A cysteine, set in a helix between leucines and a serine, marks this site on an HPr domain-containing protein from Eubacteriales. Our binder is a nanobody. Every structure and binding outcome here comes from computation, not measurement.

The target: MPEAVAEELCVKFRNIDEIQGFAKAVNQFDGDVDLKQGRITIDAKSLLGICSMNIEEEMELQVFNGDAEELKELIKKFLV

The starting nanobody, our first lead: QVQLVESGGGLVQAGGSLRLSCAASGFTLTNSVIRWYRQAPGKEREWVAAILWDDGRTYYADSVKGRFTISRDNAKNTVYLQMNSLKPEDTAVYYCNVVRLNPDGRLKEYWGQGTQVTVSA

Predicted structure:
Amino acid sequence: MPEAVAEELCVKFRNIDEIQGFAKAVNQFDGDVDLKQGRITIDAKSLLGICSMNIEEEMELQVFNGDAEELKELIKKFLV
Amino acid sequence: QVQLVESGGGLVQAGGSLRLSCAASGFTLTNSVIRWYRQAPGKEREWVAAILWDDGRTYYADSVKGRFTISRDNAKNTVYLQMNSLKPEDTAVYYCNVVRLNPDGRLKEYWGQGTQVTVSA
Repeated sequence: MPEAVAEELCVKFRNIDEIQGFAKAVNQFDGDVDLKQGRITIDAKSLLGICSMNIEEEMELQVFNGDAEELKELIKKFLV
Repeated sequence: QVQLVESGGGLVQAGGSLRLSCAASGFTLTNSVIRWYRQAPGKEREWVAAILWDDGRTYYADSVKGRFTISRDNAKNTVYLQMNSLKPEDTAVYYCNVVRLNPDGRLKEYWGQGTQVTVSA
């Protein structure tokens, strides 16, 4: 499969409460999802992992399996 | 009673070093990420570095990478920020921040009161 960086899905958070909502939504998705920020890659399903990044800046989603449109709908209120 | 106490700030000449400490009391740092932020006068608060307490993974802002090192001392329940090769641009109040994952699955955030770092030319 080609690299799953389709459509440049990016997210951004104002606070930790948004991160809780985001991780809950992503955990409903039955696929592998990472967040990238610069050279850092973390598991998008990990609450503390997300909190360890610069959460006030954009992070890029990478979907490695599963339906990216399904994920997009689940997280659409967090998309930039 | 939960407390975060920063220390180690001060005045230093450019090129110098300081080591900041953030000591947690009233709770364990398991299931936590500890972050350092800084805020210079008239600027937005800026993320600097983070450490995941449980496994020791660390992350840095590009502006400090290679100069600053975040570390932990499990026995003292303390996180450090070693700041080397300091520049006047590093002048700011530095804040320790903890995000803890409670057993109920909710995140809770704690802030220290800050410690001033001033780097003179």

Numbering runs sequentially along each chain, without an antibody scheme. Swapped residues are always the binder's, and the partners they touch are the target's.

How is binding affected by swapping valine 33 to tyrosine, arginine 35 to threonine and valine 99 to phenylalanine? Val33 rests on Cys51 and Ser52, Arg35 hydrogen-bonds to the Cys51 backbone, and Val99 touches Ile16 and Cys51. Predicted favourability falls steeply. The variant cannot be placed reliably; perhaps two aromatic rings crowd the helix.

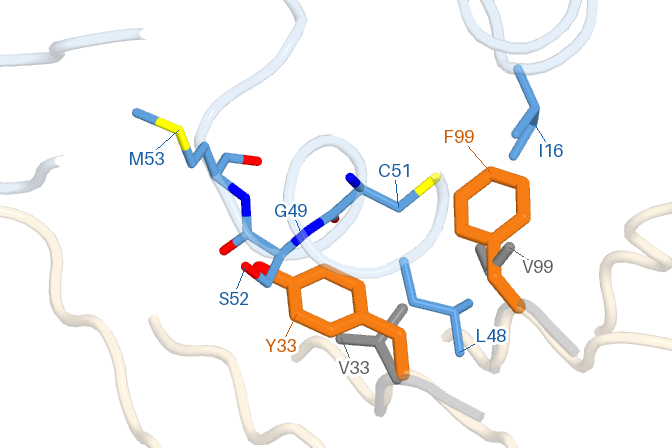
Valine 33 to tyrosine and valine 99 to phenylalanine, overlaid on the earlier pose near Ile16, Cys51 and Ser52, with old side chains gray, new ones orange and target residues blue. In every panel, a dashed line is a polar contact in that particular model; the discussion ignores those that don't recur across predictions.

Binder Ser32 grazes Leu48, Leu52 meets Leu48 and Ser52, and Leu107 lies against Ile16, Gln20 and Leu47. True or false: swapping serine 32 to asparagine, leucine 52 to phenylalanine and leucine 107 to threonine loosens binding? True; predicted binding is far weaker, with no dependable pose. Shortening Leu107 may uncover a nonpolar patch, though no swap is isolated.

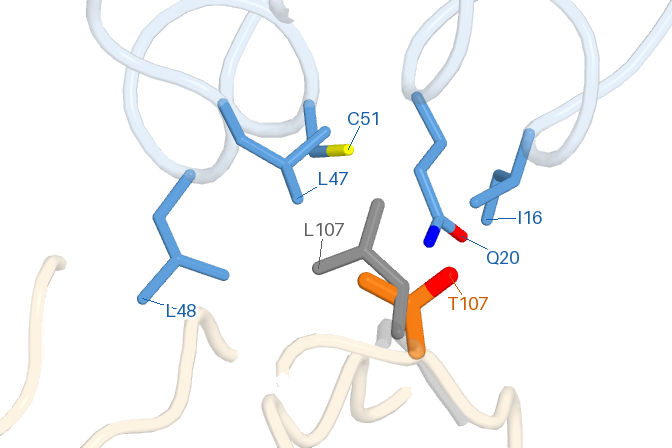
Leucine 107 to threonine beside target Ile16, Gln20 and Leu47.

Would a variant with arginine 35 to serine and arginine 106 to glutamate be preferred? Arg35 bonds to the Cys51 backbone, while Arg106 skims Gln20. No, the current lead is predicted to bind far better. The nanobody sits differently, with Ser35 brushing Ile16 and Glu106 finding no lasting partner. Losing positive charge near target Asp17 and Glu56 may contribute.

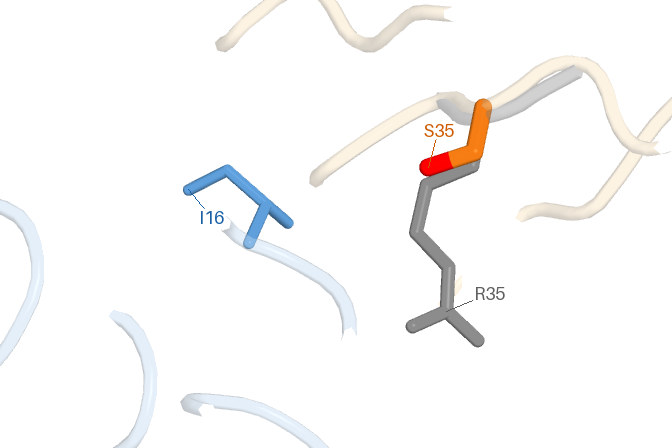
Arginine 35 to serine near target Ile16, with the old binder overlaid on the new pose.

Binder Leu52 touches Leu48 and Ser52, Tyr59 touches Ile40 and Ser52, and Arg106 skims Gln20. Is swapping leucine 52 to tyrosine, tyrosine 59 to tryptophan and arginine 106 to glycine an upgrade or a downgrade? A predicted downgrade. Tyr52 bonds to the Gly49 backbone but leaves Ser52, and Trp59 keeps the same partners. Binder Gly105 loses its backbone bond to Gln20, possibly because a second glycine loosens the loop.

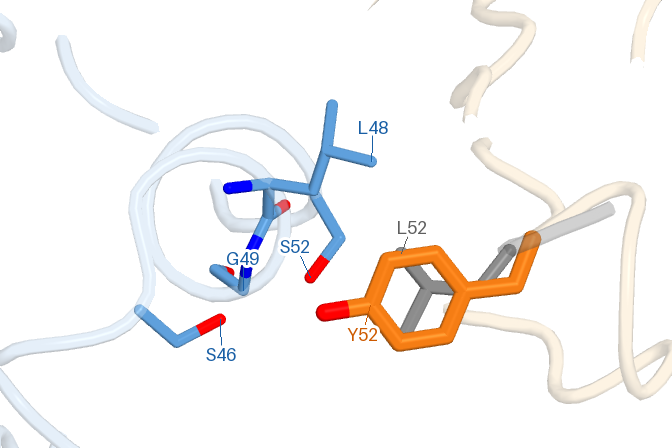
Leucine 52 to tyrosine beside target Leu48, Gly49 and Ser52.

What do valine 99 to serine and leucine 107 to methionine do to binding? Val99 covers Ile16 and Cys51; Leu107 covers Ile16, Gln20 and Leu47. Computed favourability goes down. Met107 keeps those partners and adds Leu48, but Ser99 hardly reaches the target. A small polar group probably suits this greasy spot poorly.

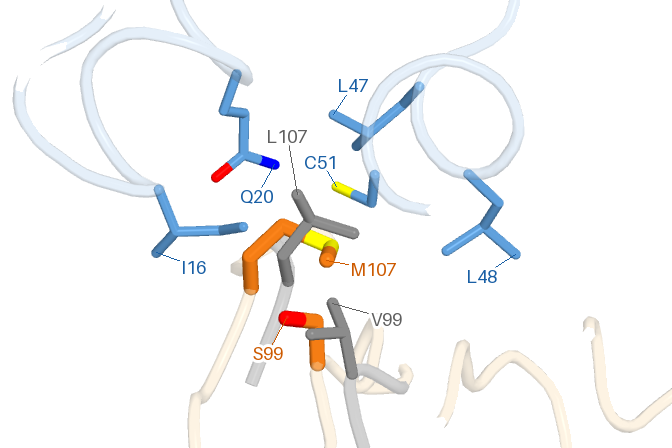
Leucine 107 to methionine and valine 99 to serine near target Ile16, Leu47 and Cys51.

Binder Ser32, Leu52 and Leu101 all border Leu48, and Leu52 also meets Ser52. True or false: swapping serine 32 to arginine, leucine 52 to asparagine and leucine 101 to isoleucine weakens binding? True, and greatly, by prediction. Ile101 adds Leu47, but Arg32 only grazes Leu48 and Asn52 only grazes Ser52. Lost nonpolar contact at position 52 is a plausible cause.

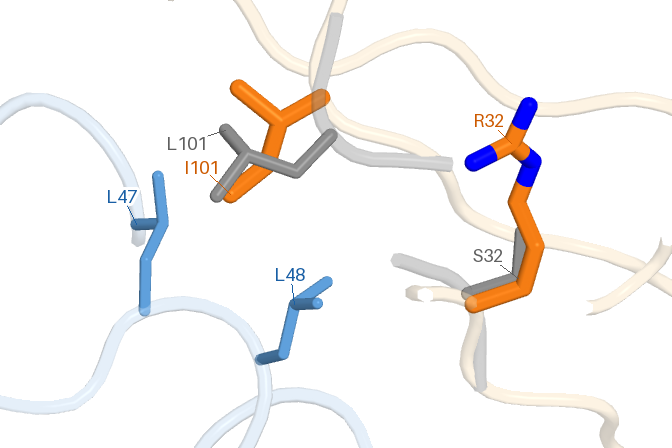
Leucine 101 to isoleucine and serine 32 to arginine beside target Leu47 and Leu48.

Would arginine 35 to alanine with alanine 50 to serine be preferred? Arg35 holds the Cys51 backbone, and Ala50 rests on Ser52. Yes, it is predicted to bind better and becomes the current lead. Ala35 makes no stable contact, while Ser50 adds a hydrogen bond to the Ser52 backbone. That bond may help, but the two swaps share the credit.

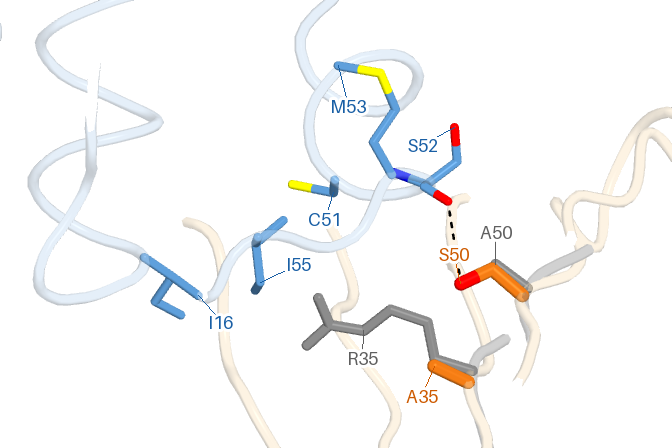
Alanine 50 to serine and arginine 35 to alanine near target Cys51 and Ser52.

Binder Ala35 now lacks a partner, and Val99 touches Ile16 and Cys51. Is alanine 35 to arginine with valine 99 to isoleucine an upgrade or a downgrade? A predicted upgrade, and both swaps are kept. Arg35 regains its Cys51 bond and reaches Ile55, Ile99 lies on Cys51, and binder Tyr37 replaces binder Arg45 as the partner of Glu56. Fuller packing around the cysteine may explain the gain.

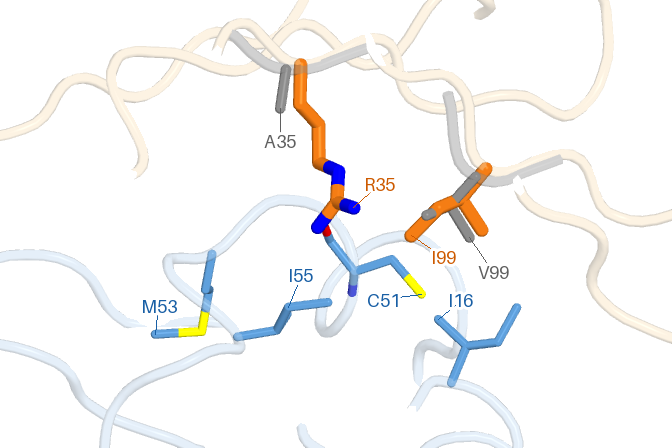
Valine 99 to isoleucine and alanine 35 to arginine near target Ile16, Cys51 and Ile55.

How does binding respond to leucine 101 to phenylalanine and glycine 105 to serine? Leu101 now brushes Leu47 and Leu48, and the Gly105 backbone bonds to Gln20. Predicted favourability is essentially unaffected, so the current lead stays. Phe101 meets both leucines more fully, to no evident benefit, and Ser105 keeps a bond that needs no side chain.

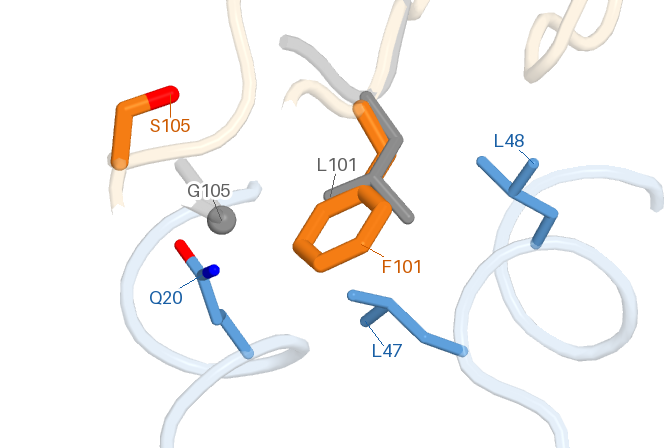
Leucine 101 to phenylalanine and glycine 105 to serine beside target Gln20, Leu47 and Leu48.

Binder Val33 touches Cys51 and Ser52, Arg106 now forms a salt bridge with Asp17, and Glu109 grazes Ile16. True or false: swapping valine 33 to alanine, arginine 106 to lysine and glutamate 109 to methionine loosens binding? False; modelled binding is tighter, and all three carry forward. Ala33 keeps both partners, Lys106 gives up the bridge, and Met109 settles on Ile16. Binder Ile99 gains Ile16 and binder Leu107 gains Cys51, suggesting a snugger nonpolar fit.

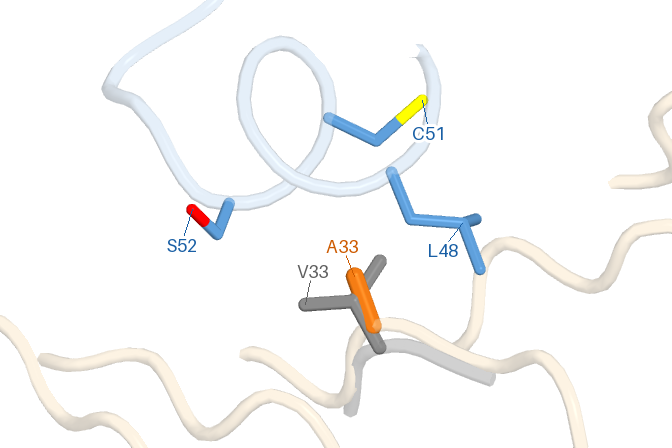
Valine 33 to alanine beside target Leu48, Cys51 and Ser52.

Would arginine 35 to asparagine, serine 50 to glutamine and lysine 108 to arginine make a preferable variant? Arg35 engages Cys51, Ile55 and Glu56, Ser50 bonds to Ser52, and Lys108 skims Ile16. No, the current lead is expected to bind far better. No trustworthy pose emerges; glutamine may be too long for position 50.

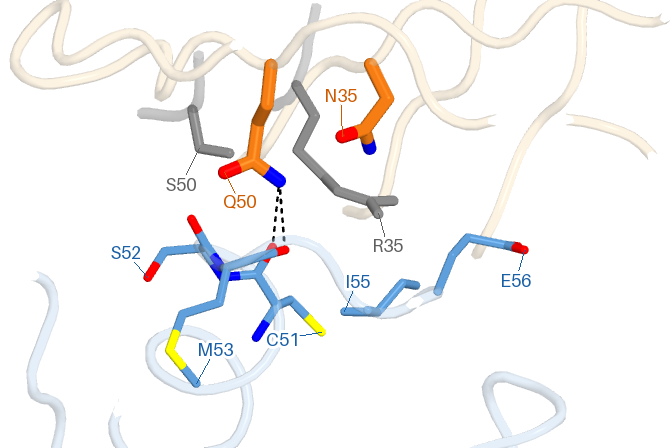
Arginine 35 to asparagine and serine 50 to glutamine near target Cys51, Ser52 and Glu56.

Binder Ser50 sits against Ser52, and Leu107 nestles among Ile16, Gln20, Leu47 and Cys51. Is serine 50 to glutamate with leucine 107 to lysine an upgrade or a downgrade? A large predicted downgrade, with the placement left uncertain. Either swap could bury a charge, which is costly without a compensating partner.

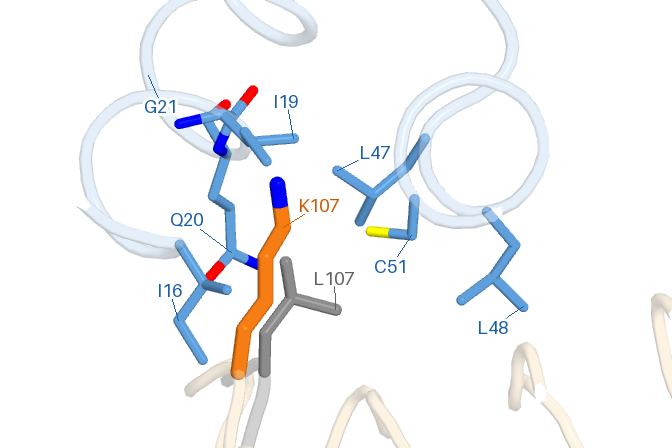
Leucine 107 to lysine, overlaid on the earlier pose among target Ile16, Gln20, Leu47 and Cys51.

How is binding affected by lysine 106 to arginine and lysine 108 to tyrosine? These lysines only brush Gln20 and Ile16, respectively. Computed favourability barely moves, and neither swap is kept. Arg106 restores the Asp17 salt bridge, while Tyr108 stays peripheral. Competition from water may leave that bridge worth little.

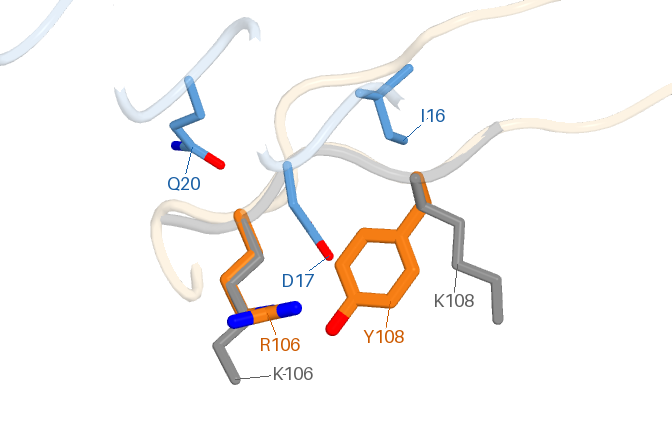
Lysine 106 to arginine and lysine 108 to tyrosine near target Ile16, Asp17 and Gln20.

Binder Ile99 spans Ile16 and Cys51, and Leu101 touches Leu47. True or false: isoleucine 99 to valine with leucine 101 to arginine binds less tightly than the current lead? True, by prediction. Arg101 still meets Leu47, but Val99 loses Ile16 and binder Leu107 loses Cys51. Isoleucine's extra carbon may help fill this cluster, though the new charge could also matter.

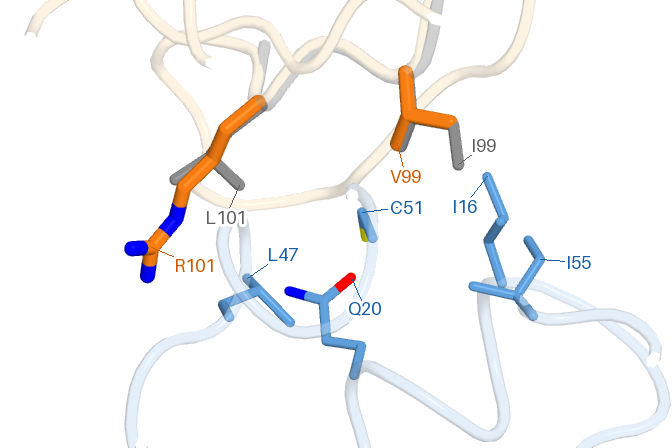
Isoleucine 99 to valine and leucine 101 to arginine near target Ile16, Leu47 and Cys51.

Would asparagine 31 to arginine with arginine 35 to histidine be preferred? Asn31 grazes Leu48, while Arg35 engages Cys51, Ile55 and Glu56. No; neither design is predicted to bind better, so the current lead stays. Arg31 remains marginal, His35 keeps the Cys51 backbone bond, and binder Arg45 takes over the Glu56 salt bridge, which may compensate.

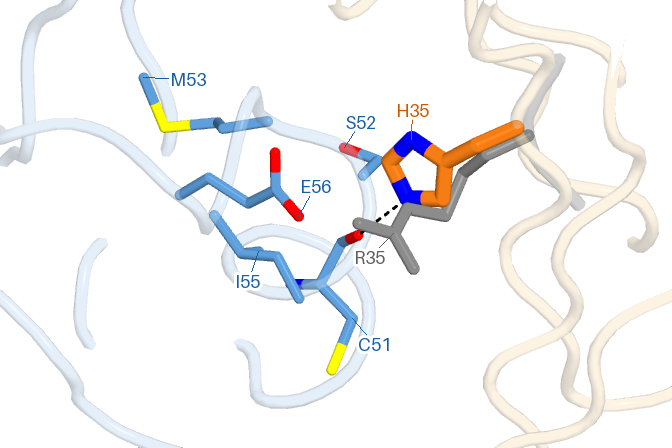
Arginine 35 to histidine beside target Cys51, Ser52, Ile55 and Glu56.

Binder Asn31 skims Leu48, and Ser50 bonds to the Ser52 backbone. Is asparagine 31 to glycine with serine 50 to alanine an upgrade or a downgrade? Neither; it is a predicted sideways move and is not kept. Ala50 still touches Ser52, and binder Trp47 now bonds to that backbone, so the serine hydroxyl appears dispensable here.

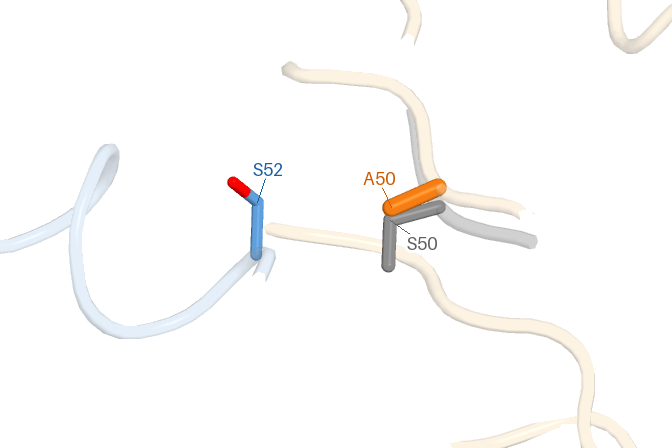
Serine 50 to alanine beside target Ser52.

What do tyrosine 59 to methionine and lysine 108 to tyrosine do to binding? Tyr59 covers Ile40, Ile42 and Ser52, and Lys108 brushes Ile16. Predicted favourability goes down. Met59 keeps Ile40 but shifts to Gln37 and Met53, and binder Leu52 loses Leu48. Since Tyr108 appeared harmless earlier, the lost ring at 59 is the likelier cause.

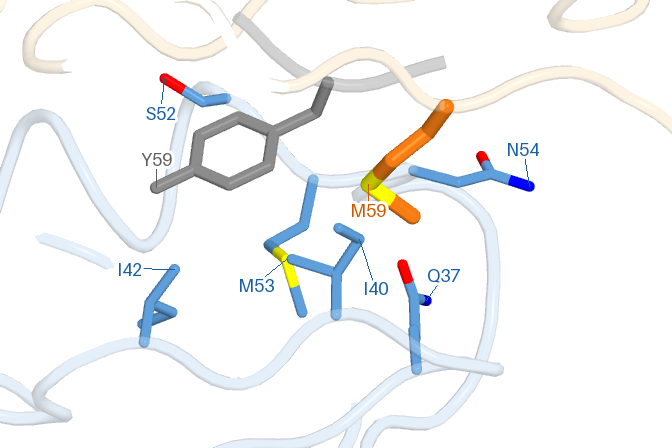
Tyrosine 59 to methionine near target Gln37, Ile40, Ile42 and Met53.

Binder Leu52 touches Leu48, Gly49 and Ser52, and Lys106 grazes Gln20. True or false: leucine 52 to valine with lysine 106 to arginine weakens binding? False; predicted binding is roughly equal, and the current lead stays. Val52 retains only Leu48, Arg106 skims Asp17 and Gln20, and binder Arg57 gains a hydrogen bond to Ser46. A smaller aliphatic contact with Leu48 may suffice.

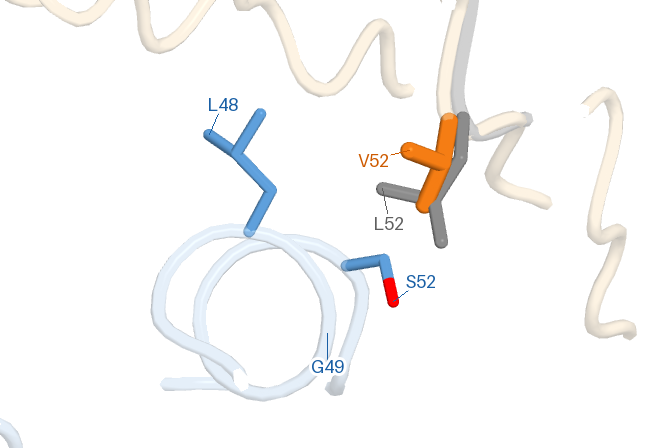
Leucine 52 to valine beside target Leu48, Gly49 and Ser52.

The best design overall carries Ala33, Ser50, Ile99, Lys106 and Met109, with Arg35 restored. Its interface is confidently modelled, and it is predicted to bind far better than the start.

Its sequence: QVQLVESGGGLVQAGGSLRLSCAASGFTLTNSAIRWYRQAPGKEREWVASILWDDGRTYYADSVKGRFTISRDNAKNTVYLQMNSLKPEDTAVYYCNVIRLNPDGKLKMYWGQGTQVTVSA

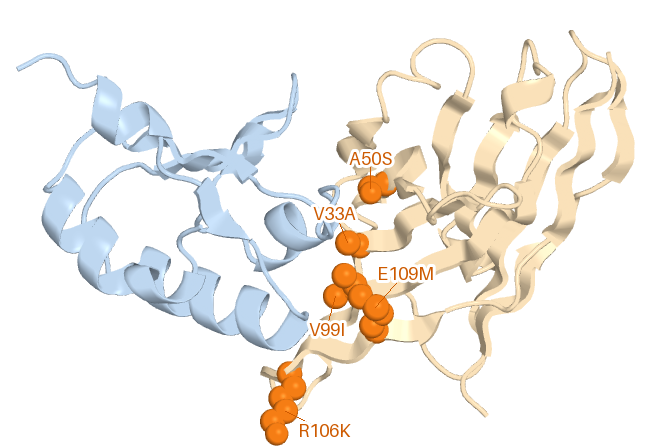
The whole final complex, with the target pale blue, the binder pale orange and side chains that differ from the start as orange spheres.

So what does this target want? Because swaps always came in groups, the preferences at each position are inferences. The predictions favour nonpolar side chains, the binder's Ile99, Leu107 and Met109, over the target's Ile16, Leu47 and Cys51, with the loop backbone bonding to target Gln20. They favour small residues at binder positions 33 and 50 against the helix, leucine or valine at 52 on target Leu48, and tyrosine at 59 across target Ile40 and Ile42. At binder position 35, arginine or histidine can bond to the Cys51 backbone, while 106 takes lysine or arginine, and 31 and 108 seem tolerant.

The predictions disfavour variants that put bulk at 33 or 50, replace the nonpolar residues at 52, 99 or 107 with polar or charged ones, or remove the ring at 59. An extra hydrogen bond or salt bridge does not by itself promise better predicted binding.